# An antibody Fv against an HTH MerR-type domain

The target is an HTH merR-type domain-containing protein from Pseudomonadota.

Target sequence: MKTYAISEVAARLGLSAHALRYYERAGLLDPVTRVAGRRRYAETDLAWIRFIQRLRATGMPMRQIGGYAQLRRQGEASVDARLALLQEHLQRLAVRESELVAHRAALTEKIEVYRRMQRSAVSNSGKGERK

Starting Fv, numbered sequentially along its heavy (H:) and light (L:) chains: VH: EVQLQESGPSLVKPSQTLSLTCSVTGDSKTVFYLSWIRKFPGNKLEYMGYIILNIVTYYHPSLKSRISITRDTSKNQYYLQLNSVTTEDTATYYCASGIIRVWGAGTTVTVSS VL: DIVLTQSPATLSVTPGDSVSLSCRASQSVSNLRHWYQQKSHESPRLLIKYGTTLESGIPSRFSGSGSGTDFTLSINSVETEDFGMYFCQQVYSPSRTFGGGTKLEIK

In silico complex, binder last:
């Protein structure tokens, strides 16, 4: 079965070796197999680390990723709990999306106010707009 | 195999706090996800909330300021607290595990002066 | 919140009839939906999980079908032990809402 050195995994996944060791210390990975004192990663380890990267990219707190990893070790018995954890996170993402839409709308509205002021000033041949 | 059993008072006065315990026996280490559900007179079911691994809790918005769900792993027990109860909180309360495959027997709580 | 509407509220049948109980969701819940039975003085019992999967120990006369917005519990040849309350539930969102229930009764 193909295995990878820590430097190969880091290169393939766009992570530092420090981050990979941290994932192991933080319990996000099972203890990685060592051969002659060096870490050897299996393809299944890479697939799991990629999933961790996706969870992190969505802003999932490390404590919750750790809980997900703990549940994953329980196999089929924890599928419903893992689903619930992801559903809760998805709901939080939806709230954040709503907030961003509102912030963007408020910014757009403010920009339009200044554009109207600018048009007024140009139309009158006047100078300068101030807040 | 897992068994769930609710316990607590059957009568609570308005404005008091309802406190219930769900005891887990059998293969208790397979319980990672515990829900509280209640059934009102008239056979309406309400999902109250859940707890996962002492990490994530969910509370139904209608209960959010009044409810607390906690876990004591060392005792294999889960707890429901519902503050400031009214007669509208009269119901049969259940704990349930997993995708709600395993239900406790239920405990009926009456809120009355 | 996702609202589940069950119909009919009461369904009167003779043992041996085949019946369908309906649940309508206010938005799609995909296959994240379950069906429960509750007989008098008993706790609810899971019948169908994830829309179509029969729970272990449940008779094969029970089946689930439908879409994420309109789904059905079917009982092929109702037996006397099947009378009681039936509830649908969505688990698509954390609110995990139940339907209002359908009472299956004799005659």
């Amino acid at each position: 079965m193909k295995t990878y050195a820590i430097s190969e995994v880091a290169a393939r996944l766009g992570l530092s070796a420090h981050a990979l060791r941290y994932y192991e210390r933080a319990g996000l990975l099972d203890p990685v197999t060592r051969v002659a004192g060096r870490r050897r990663y299996a393809e299944t380890d890479l697939a799991w680390i990629r999933f961790i990267q996706r969870l992190r990219a969505t802003g999932m707190p490390m404590r919750q990723i750790g809980g997900y990893a703990q549940l994953r070790r329980q196999g089929e018995a924890s599928v419903d709990a893992r689903l619930a954890l992801l559903q809760e996170h998805l709901q939080r993402l939806a709230v954040r999306e709503s907030e961003l839409v509102a912030h963007r709308a408020a910014l757009t509205e403010k920009i339009e106010v200044y554009r109207r002021m600018q048009r007024s000033a140009v139309s009158n041949s006047g100078k300068g707009e101030r807040k | 195999e897992v068994q769930l059993q609710e316990s607590g008072p059957s009568l609570v006065k308005p404005s008091q706090t309802l406190s219930l315990t769900c005891s887990v026996t059998g293969d208790s280490k397979t319980v990672f996800y515990l829900s509280w559900i209640r059934k009102f007179p008239g056979n309406k079911l309400e999902y109250m909330g859940y707890i996962i691994l002492n990490i994530v809790t969910y509370y139904h918005p209608s209960l959010k300021s009044r409810i607390s769900i906690t876990r004591d792993t060392s005792k294999n027990q889960y707890y429901l607290q519902l503050n400031s109860v009214t007669t509208e909180d009269t119901a049969t309360y259940y704990c349930a595990s997993g995708i709600i495959r395993v239900w406790g027997a239920g405990t009926t709580v009456t809120v009355s002066s | 919140d996702i609202v589940l509407t069950q119909s009919p509220a009461t369904l009167s049948v003779t043992p041996g009839d085949s019946v369908s109980l309906s649940c309508r969701a206010s938005q799609s819940v995909s296959n994240l939906r379950h069906w429960y039975q509750q007989k008098s003085h008993e706790s609810p019992r899971l019948l169908i999980k994830y829309g179509t999967t029969l729970e272990s120990g449940i008779p094969s006369r029970f089946s689930g079908s439908g879409s994420g917005t309109d789904f059905t519990l079917s009982i092929n040849s109702v037996e006397t032990e099947d009378f009681g309350m039936y509830f649908c539930q969505q688990v698509y969102s954390p609110s995990r809402t139940f339907g209002g229930g359908t009472k299956l009764e004799i005659k």

All structures and binding outcomes here are computed, not measured.

## CDR-H2 and its neighbours

As far as binding goes, the first trial, H:Ile55Ser, is predicted to be detrimental. Isoleucine packs against target Arg63 and Gln64, and its backbone hydrogen-bonds to Arg63. Serine yields no reliable pose, perhaps because it offers too little nonpolar surface for those long side chains.

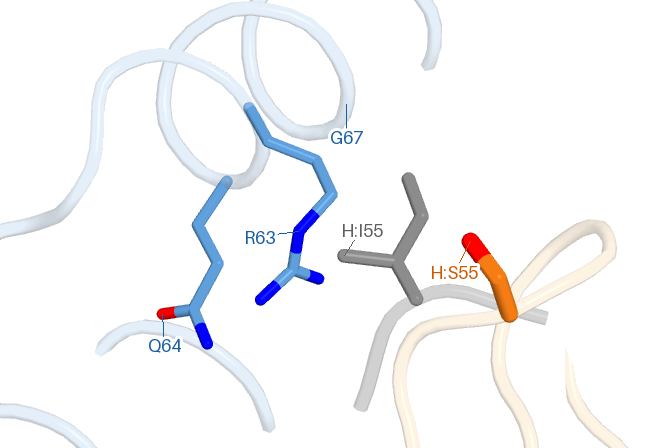
H:Ile55Ser beside target Arg63, Gln64 and Gly67, with the old side chain gray, the new one orange and target residues blue. Throughout, dashed lines are the polar contacts of just the one model drawn; the text goes by what most predictions agree on, which may be fewer bonds.

The H:Asn54Gln and L:Pro94Glu variant is predicted to bind less tightly than the baseline. The asparagine's backbone bonds to target Arg63, and the proline rests on target Gln91. The variant cannot be placed with confidence, and either substitution could be responsible.

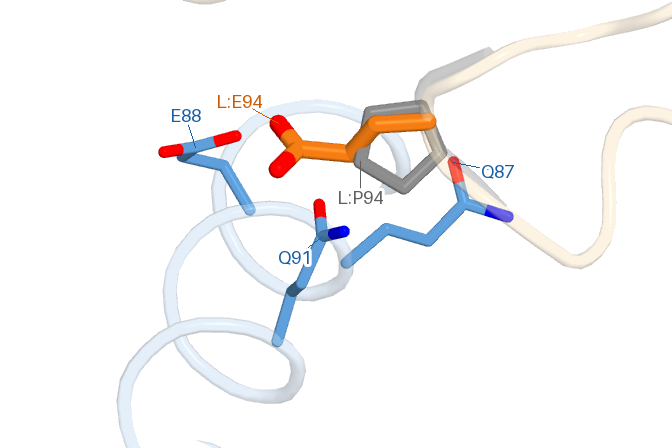
L:Pro94Glu, overlaid on the earlier pose, with target Gln87, Glu88 and Gln91.

Carrying H:Leu53Phe and H:Ile55Val, the binder is predicted to be impaired. The leucine lies against target Gly67, Gln70 and Leu71, where an aromatic ring might crowd the helix. With no trustworthy pose, I cannot separate that from the effect of shortening H:Ile55.

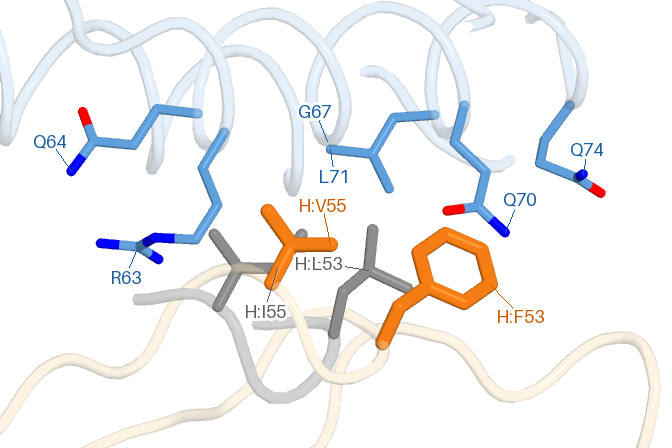
H:Leu53Phe and H:Ile55Val with target Arg63, Gln64, Gly67, Gln70 and Leu71.

For H:Ile55Leu with L:Leu32Val, predicted binding is down. The first substitution moves the branch point of the side chain facing target Arg63 and Gln64; the second shortens one that grazes target Leu83 and Gln87. Both are conservative, yet the pose becomes uncertain.

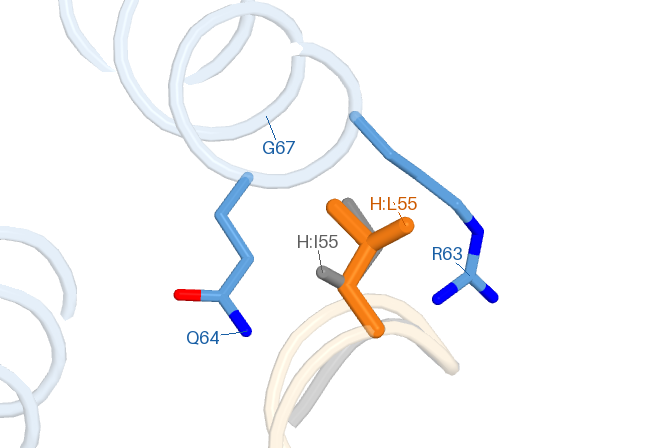
H:Ile55Leu with target Arg63, Gln64 and Gly67.

Pairing H:Ile55Gln with H:Gly98Arg is expected to harm binding. A polar amide replaces the isoleucine's hydrocarbon, and a large cation replaces a glycine that just brushes target Asp80. A salt bridge might seem available, but no dependable pose emerges to support one. The starting design remains the baseline.

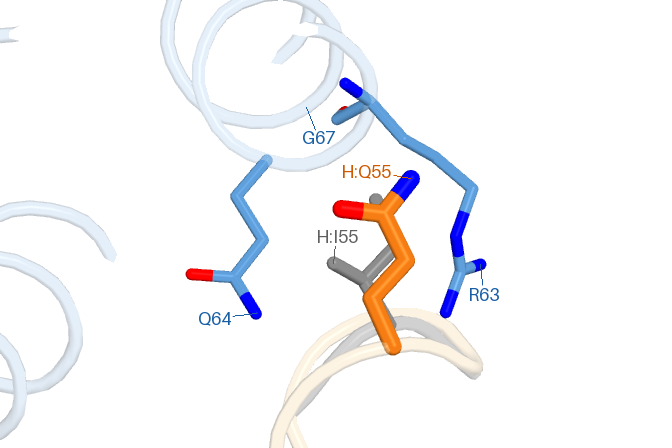
H:Ile55Gln with target Arg63, Gln64 and Gly67.

## Along the helix from target Asp80 to Gln91

Taken alone, L:Tyr92Phe is predicted to bind about as tightly as the baseline. Both residues hydrogen-bond to target Gln87 through the backbone, so the hydroxyl looks dispensable. Tyrosine stays.

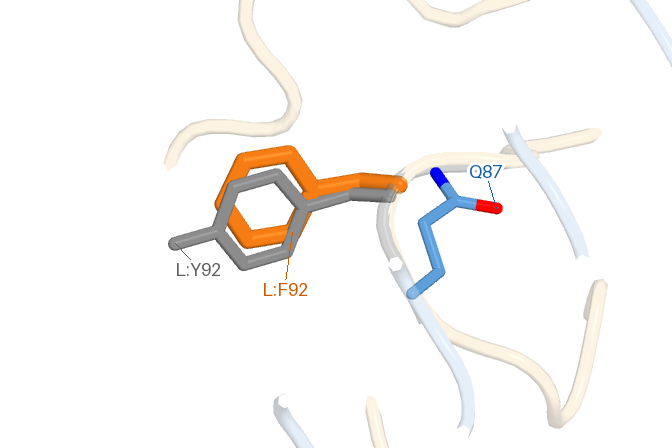
L:Tyr92Phe with target Gln87.

With H:Tyr50His and H:Ile52Lys, the binder is severely impaired in the prediction. The tyrosine only skims target Ala84 and Glu88, while the isoleucine covers Ala84 and Leu85. No convincing pose results. Burying a charge on that nonpolar patch is a plausible cause, though the histidine may contribute.

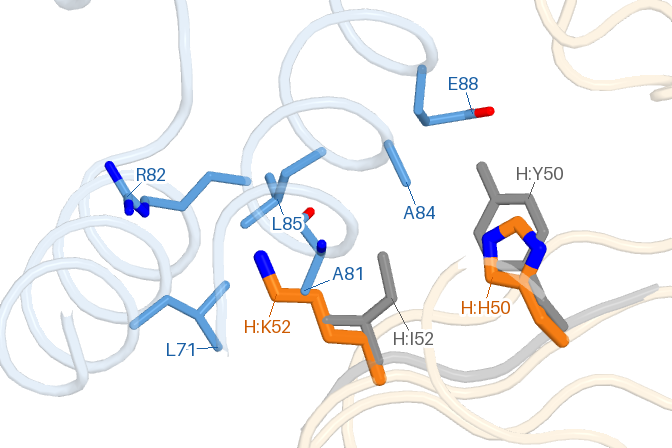
H:Tyr50His and H:Ile52Lys, overlaid on the earlier pose, with target Ala81, Ala84, Leu85 and Glu88.

The computed call for H:Ile99Ser is that binding is up. Isoleucine packs on target Asp80 and bonds to it through the backbone; serine hardly reaches Ala77 and Asp80. The gains lie elsewhere: H:Arg101 forms a salt bridge with Asp80, L:Tyr50 hydrogen-bonds to it, and H:Tyr50 bonds to the target's Ala84 backbone. Removing a greasy group probably lets polar partners reach the carboxylate. This becomes the baseline.

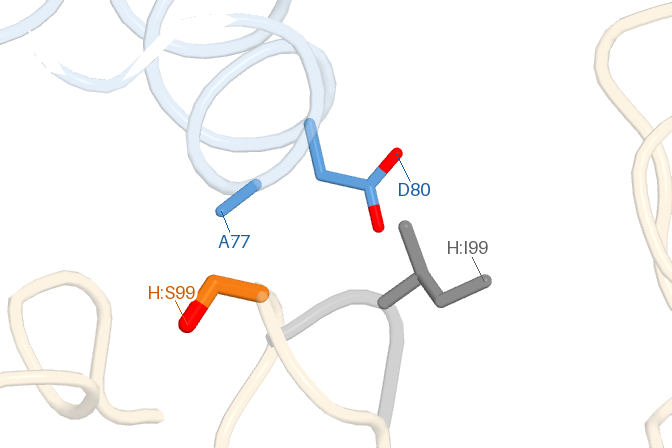
H:Ile99Ser, with the old binder overlaid on the new pose, beside target Ala77 and Asp80.

## CDR-H2 and CDR-H1 between the helices

For binding, H:Val56Leu is predicted to be neutral. Leucine keeps valine's contacts with target Leu85 and Glu88 but gives up Gln64. Meanwhile H:Ile55 picks up target Gly67 and Leu85, and H:Leu53 loses Gly67. The packing seems merely redistributed, and the substitution is not kept.

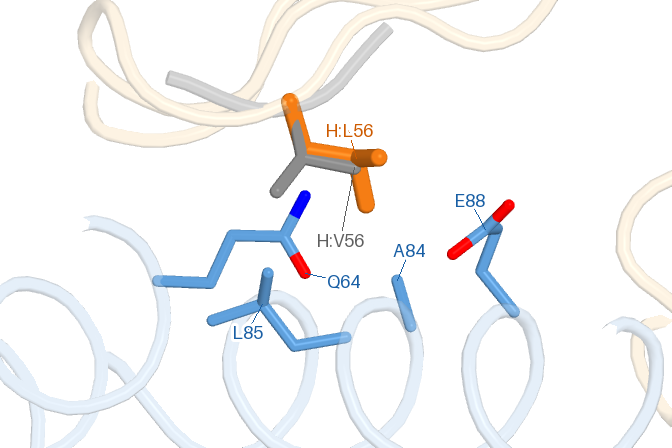
H:Val56Leu with target Gln64, Ala84, Leu85 and Glu88.

The H:Leu53Val and H:Ile55Asp variant is expected to bind far less tightly than the baseline. Valine retains the leucine's partners, but aspartate leaves target Gln64 and scarcely meets Arg63, despite the opposite charge. H:Asn54 gains contacts with the target's Arg63 backbone and Gly67, while H:Ile52 loses Ala84 and H:Val56 loses Glu88. I suspect the aspartate, although it is not tested alone.

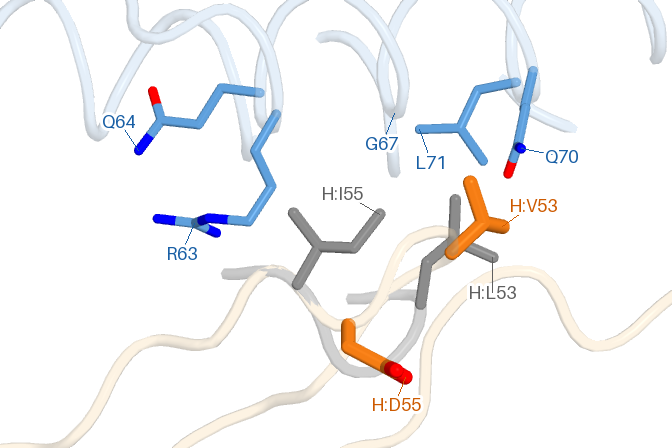
H:Leu53Val and H:Ile55Asp with target Arg63, Gln64, Gly67, Gln70 and Leu71.

Carrying H:Tyr33Met and H:Ile52Thr, the binder is greatly impaired in predicted binding, and its pose is unresolved. The tyrosine covers target Asp80, Ala81 and Ala84, next to the isoleucine on Ala84 and Leu85. Both variants that make H:Ile52 more polar thus fare badly, though each carries a second change.

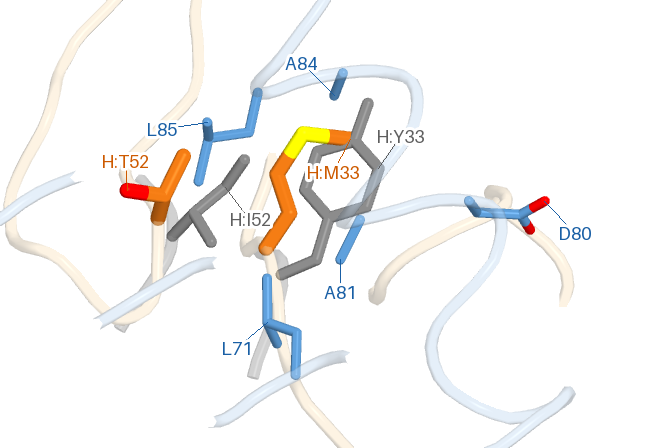
H:Tyr33Met and H:Ile52Thr, overlaid on the earlier pose, with target Asp80, Ala81, Ala84 and Leu85.

For H:Ile55Val with H:Val56Ala, computed binding is up. The new valine keeps target Arg63 and Gln64, reaches Gly67 and adds a backbone hydrogen bond to Gln64. Alanine lets go of target Glu88 and only grazes Gln64 and Leu85. Trimming both may let the loop sit closer, and it suggests that H:Ile55Val was not by itself the trouble alongside H:Leu53Phe. Both substitutions enter the baseline.

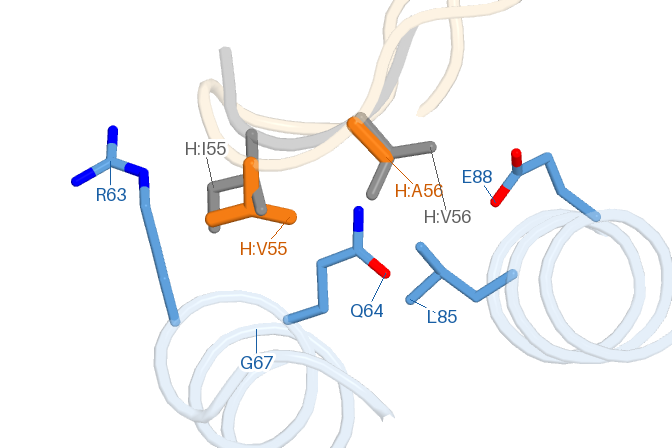
H:Ile55Val and H:Val56Ala with target Arg63, Gln64, Gly67, Leu85 and Glu88.

H:Asn54Ser together with H:Arg101Gln is modelled as detrimental. Serine preserves the backbone bond to target Arg63. The arginine, by now only lightly touching target Asp80, gives way to a glutamine with no lasting contact. Lost charge attraction could matter, but the contacts do not settle it.

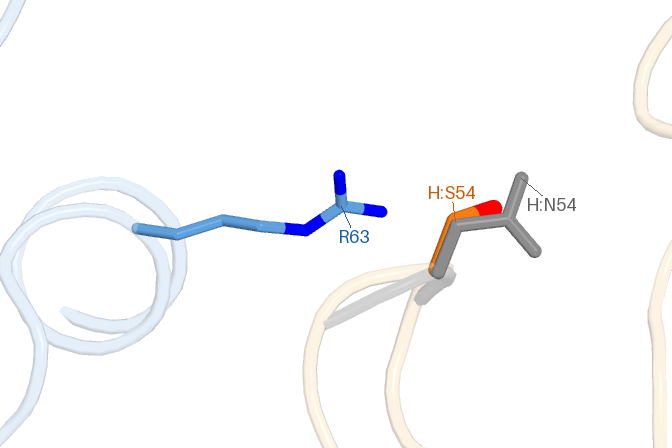
H:Asn54Ser with target Arg63.

The H:Val55Trp and H:Ala56Tyr variant is predicted to bind more weakly than the baseline. Tyrosine packs on target Gln64, Leu85 and Glu88 and hydrogen-bonds to Glu88. Tryptophan keeps Arg63 and Gln64 but loses Gly67 and the backbone bond to Gln64, while H:Asn54 loses its bond to Arg63. The rings probably hold the loop's backbone away from the helix.

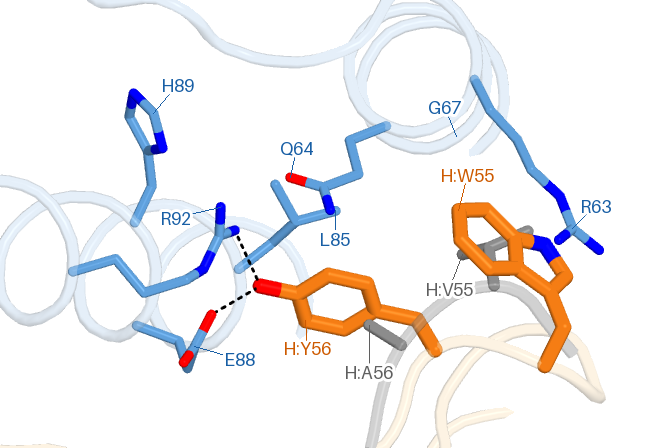
H:Val55Trp and H:Ala56Tyr, with the old binder overlaid on the new pose, beside target Arg63, Gln64, Gly67, Leu85 and Glu88.

## CDR-H1, CDR-L3 and the surrounding contacts

With H:Phe32Leu and L:Arg96Phe, the binder is predicted to be impaired. Leucine keeps the ring's contacts with target Leu71, Gln74 and Ser78 but misses Ala77, and the new phenylalanine cannot supply arginine's hydrogen bond to target Gln87. Added packing of H:Ala56 on target Gln64 and H:Tyr58 on Glu88 apparently does not compensate.

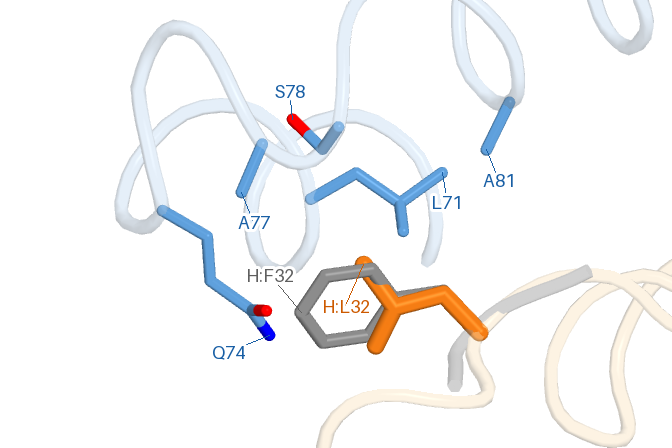
H:Phe32Leu with target Leu71, Gln74, Ala77, Ser78 and Ala81.

For L:Tyr92Phe on the current baseline, predicted binding is flat. The backbone bond to target Gln87 again survives, and tyrosine is retained.

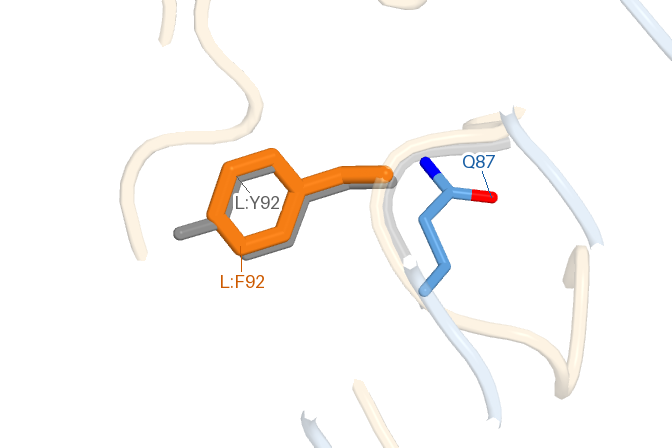
L:Tyr92Phe with target Gln87.

H:Tyr33Leu combined with H:Ala56Leu is predicted to be beneficial. H:Leu33 touches only target Ala81, giving up Asp80 and Ala84, while H:Leu56 turns alanine's glancing contact into packing on target Leu85 and Glu88. L:Arg96 loses its bond to Gln87. Better nonpolar fit may outweigh these losses, but H:Leu56 was neutral in an earlier setting, so neither substitution can claim the gain. Both are kept.

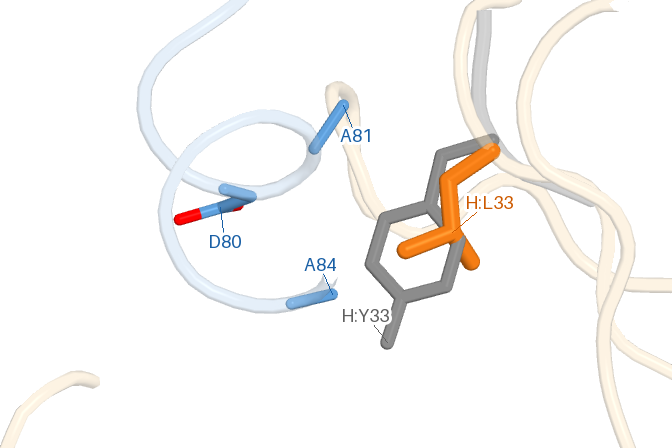
H:Tyr33Leu with target Asp80, Ala81 and Ala84.

## What the target wants

The best design differs from the start by H:Tyr33Leu, H:Ile55Val, H:Val56Leu and H:Ile99Ser. It is predicted to bind far better, with a confidently modelled interface.

Final sequences: VH: EVQLQESGPSLVKPSQTLSLTCSVTGDSKTVFLLSWIRKFPGNKLEYMGYIILNVLTYYHPSLKSRISITRDTSKNQYYLQLNSVTTEDTATYYCASGSIRVWGAGTTVTVSS VL: DIVLTQSPATLSVTPGDSVSLSCRASQSVSNLRHWYQQKSHESPRLLIKYGTTLESGIPSRFSGSGSGTDFTLSINSVETEDFGMYFCQQVYSPSRTFGGGTKLEIK

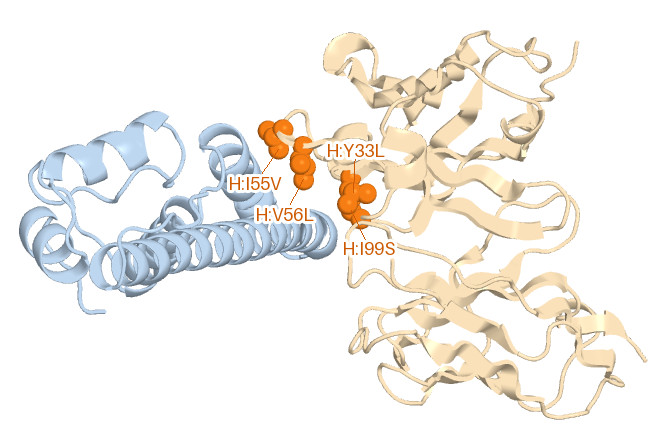
The final complex, with the target pale blue, the binder pale orange and side chains that differ from the start as orange spheres.

The predictions favor a compact, largely nonpolar CDR-H2 against the target's helices: H:Ile52 on Ala84 and Leu85, H:Leu53 on Gly67 and Leu71, and H:Leu56 on Leu85 and Glu88. A small branched side chain, as in H:Val55, seems to suit the backbone bonds from H:Asn54 and H:Val55 to target Arg63 and Gln64. In CDR-H1, H:Phe32 spans target Leu71 to Ser78, while leucine suffices at H:33.

Around target Asp80 they favor a small polar residue at H:99, with L:Tyr50 bonding to the carboxylate and H:Tyr50 to the nearby Ala84 backbone. The light chain holds target Gln87 through the backbones of L:Val91 and L:Tyr92, where phenylalanine serves equally, and packs L:Leu32 on Leu83 and L:Pro94 on Gln87, Glu88 and Gln91.

They disfavor polar or charged side chains at H:52 and H:55, and aromatic bulk at H:53, H:55 and H:56, although most of that evidence comes from paired substitutions.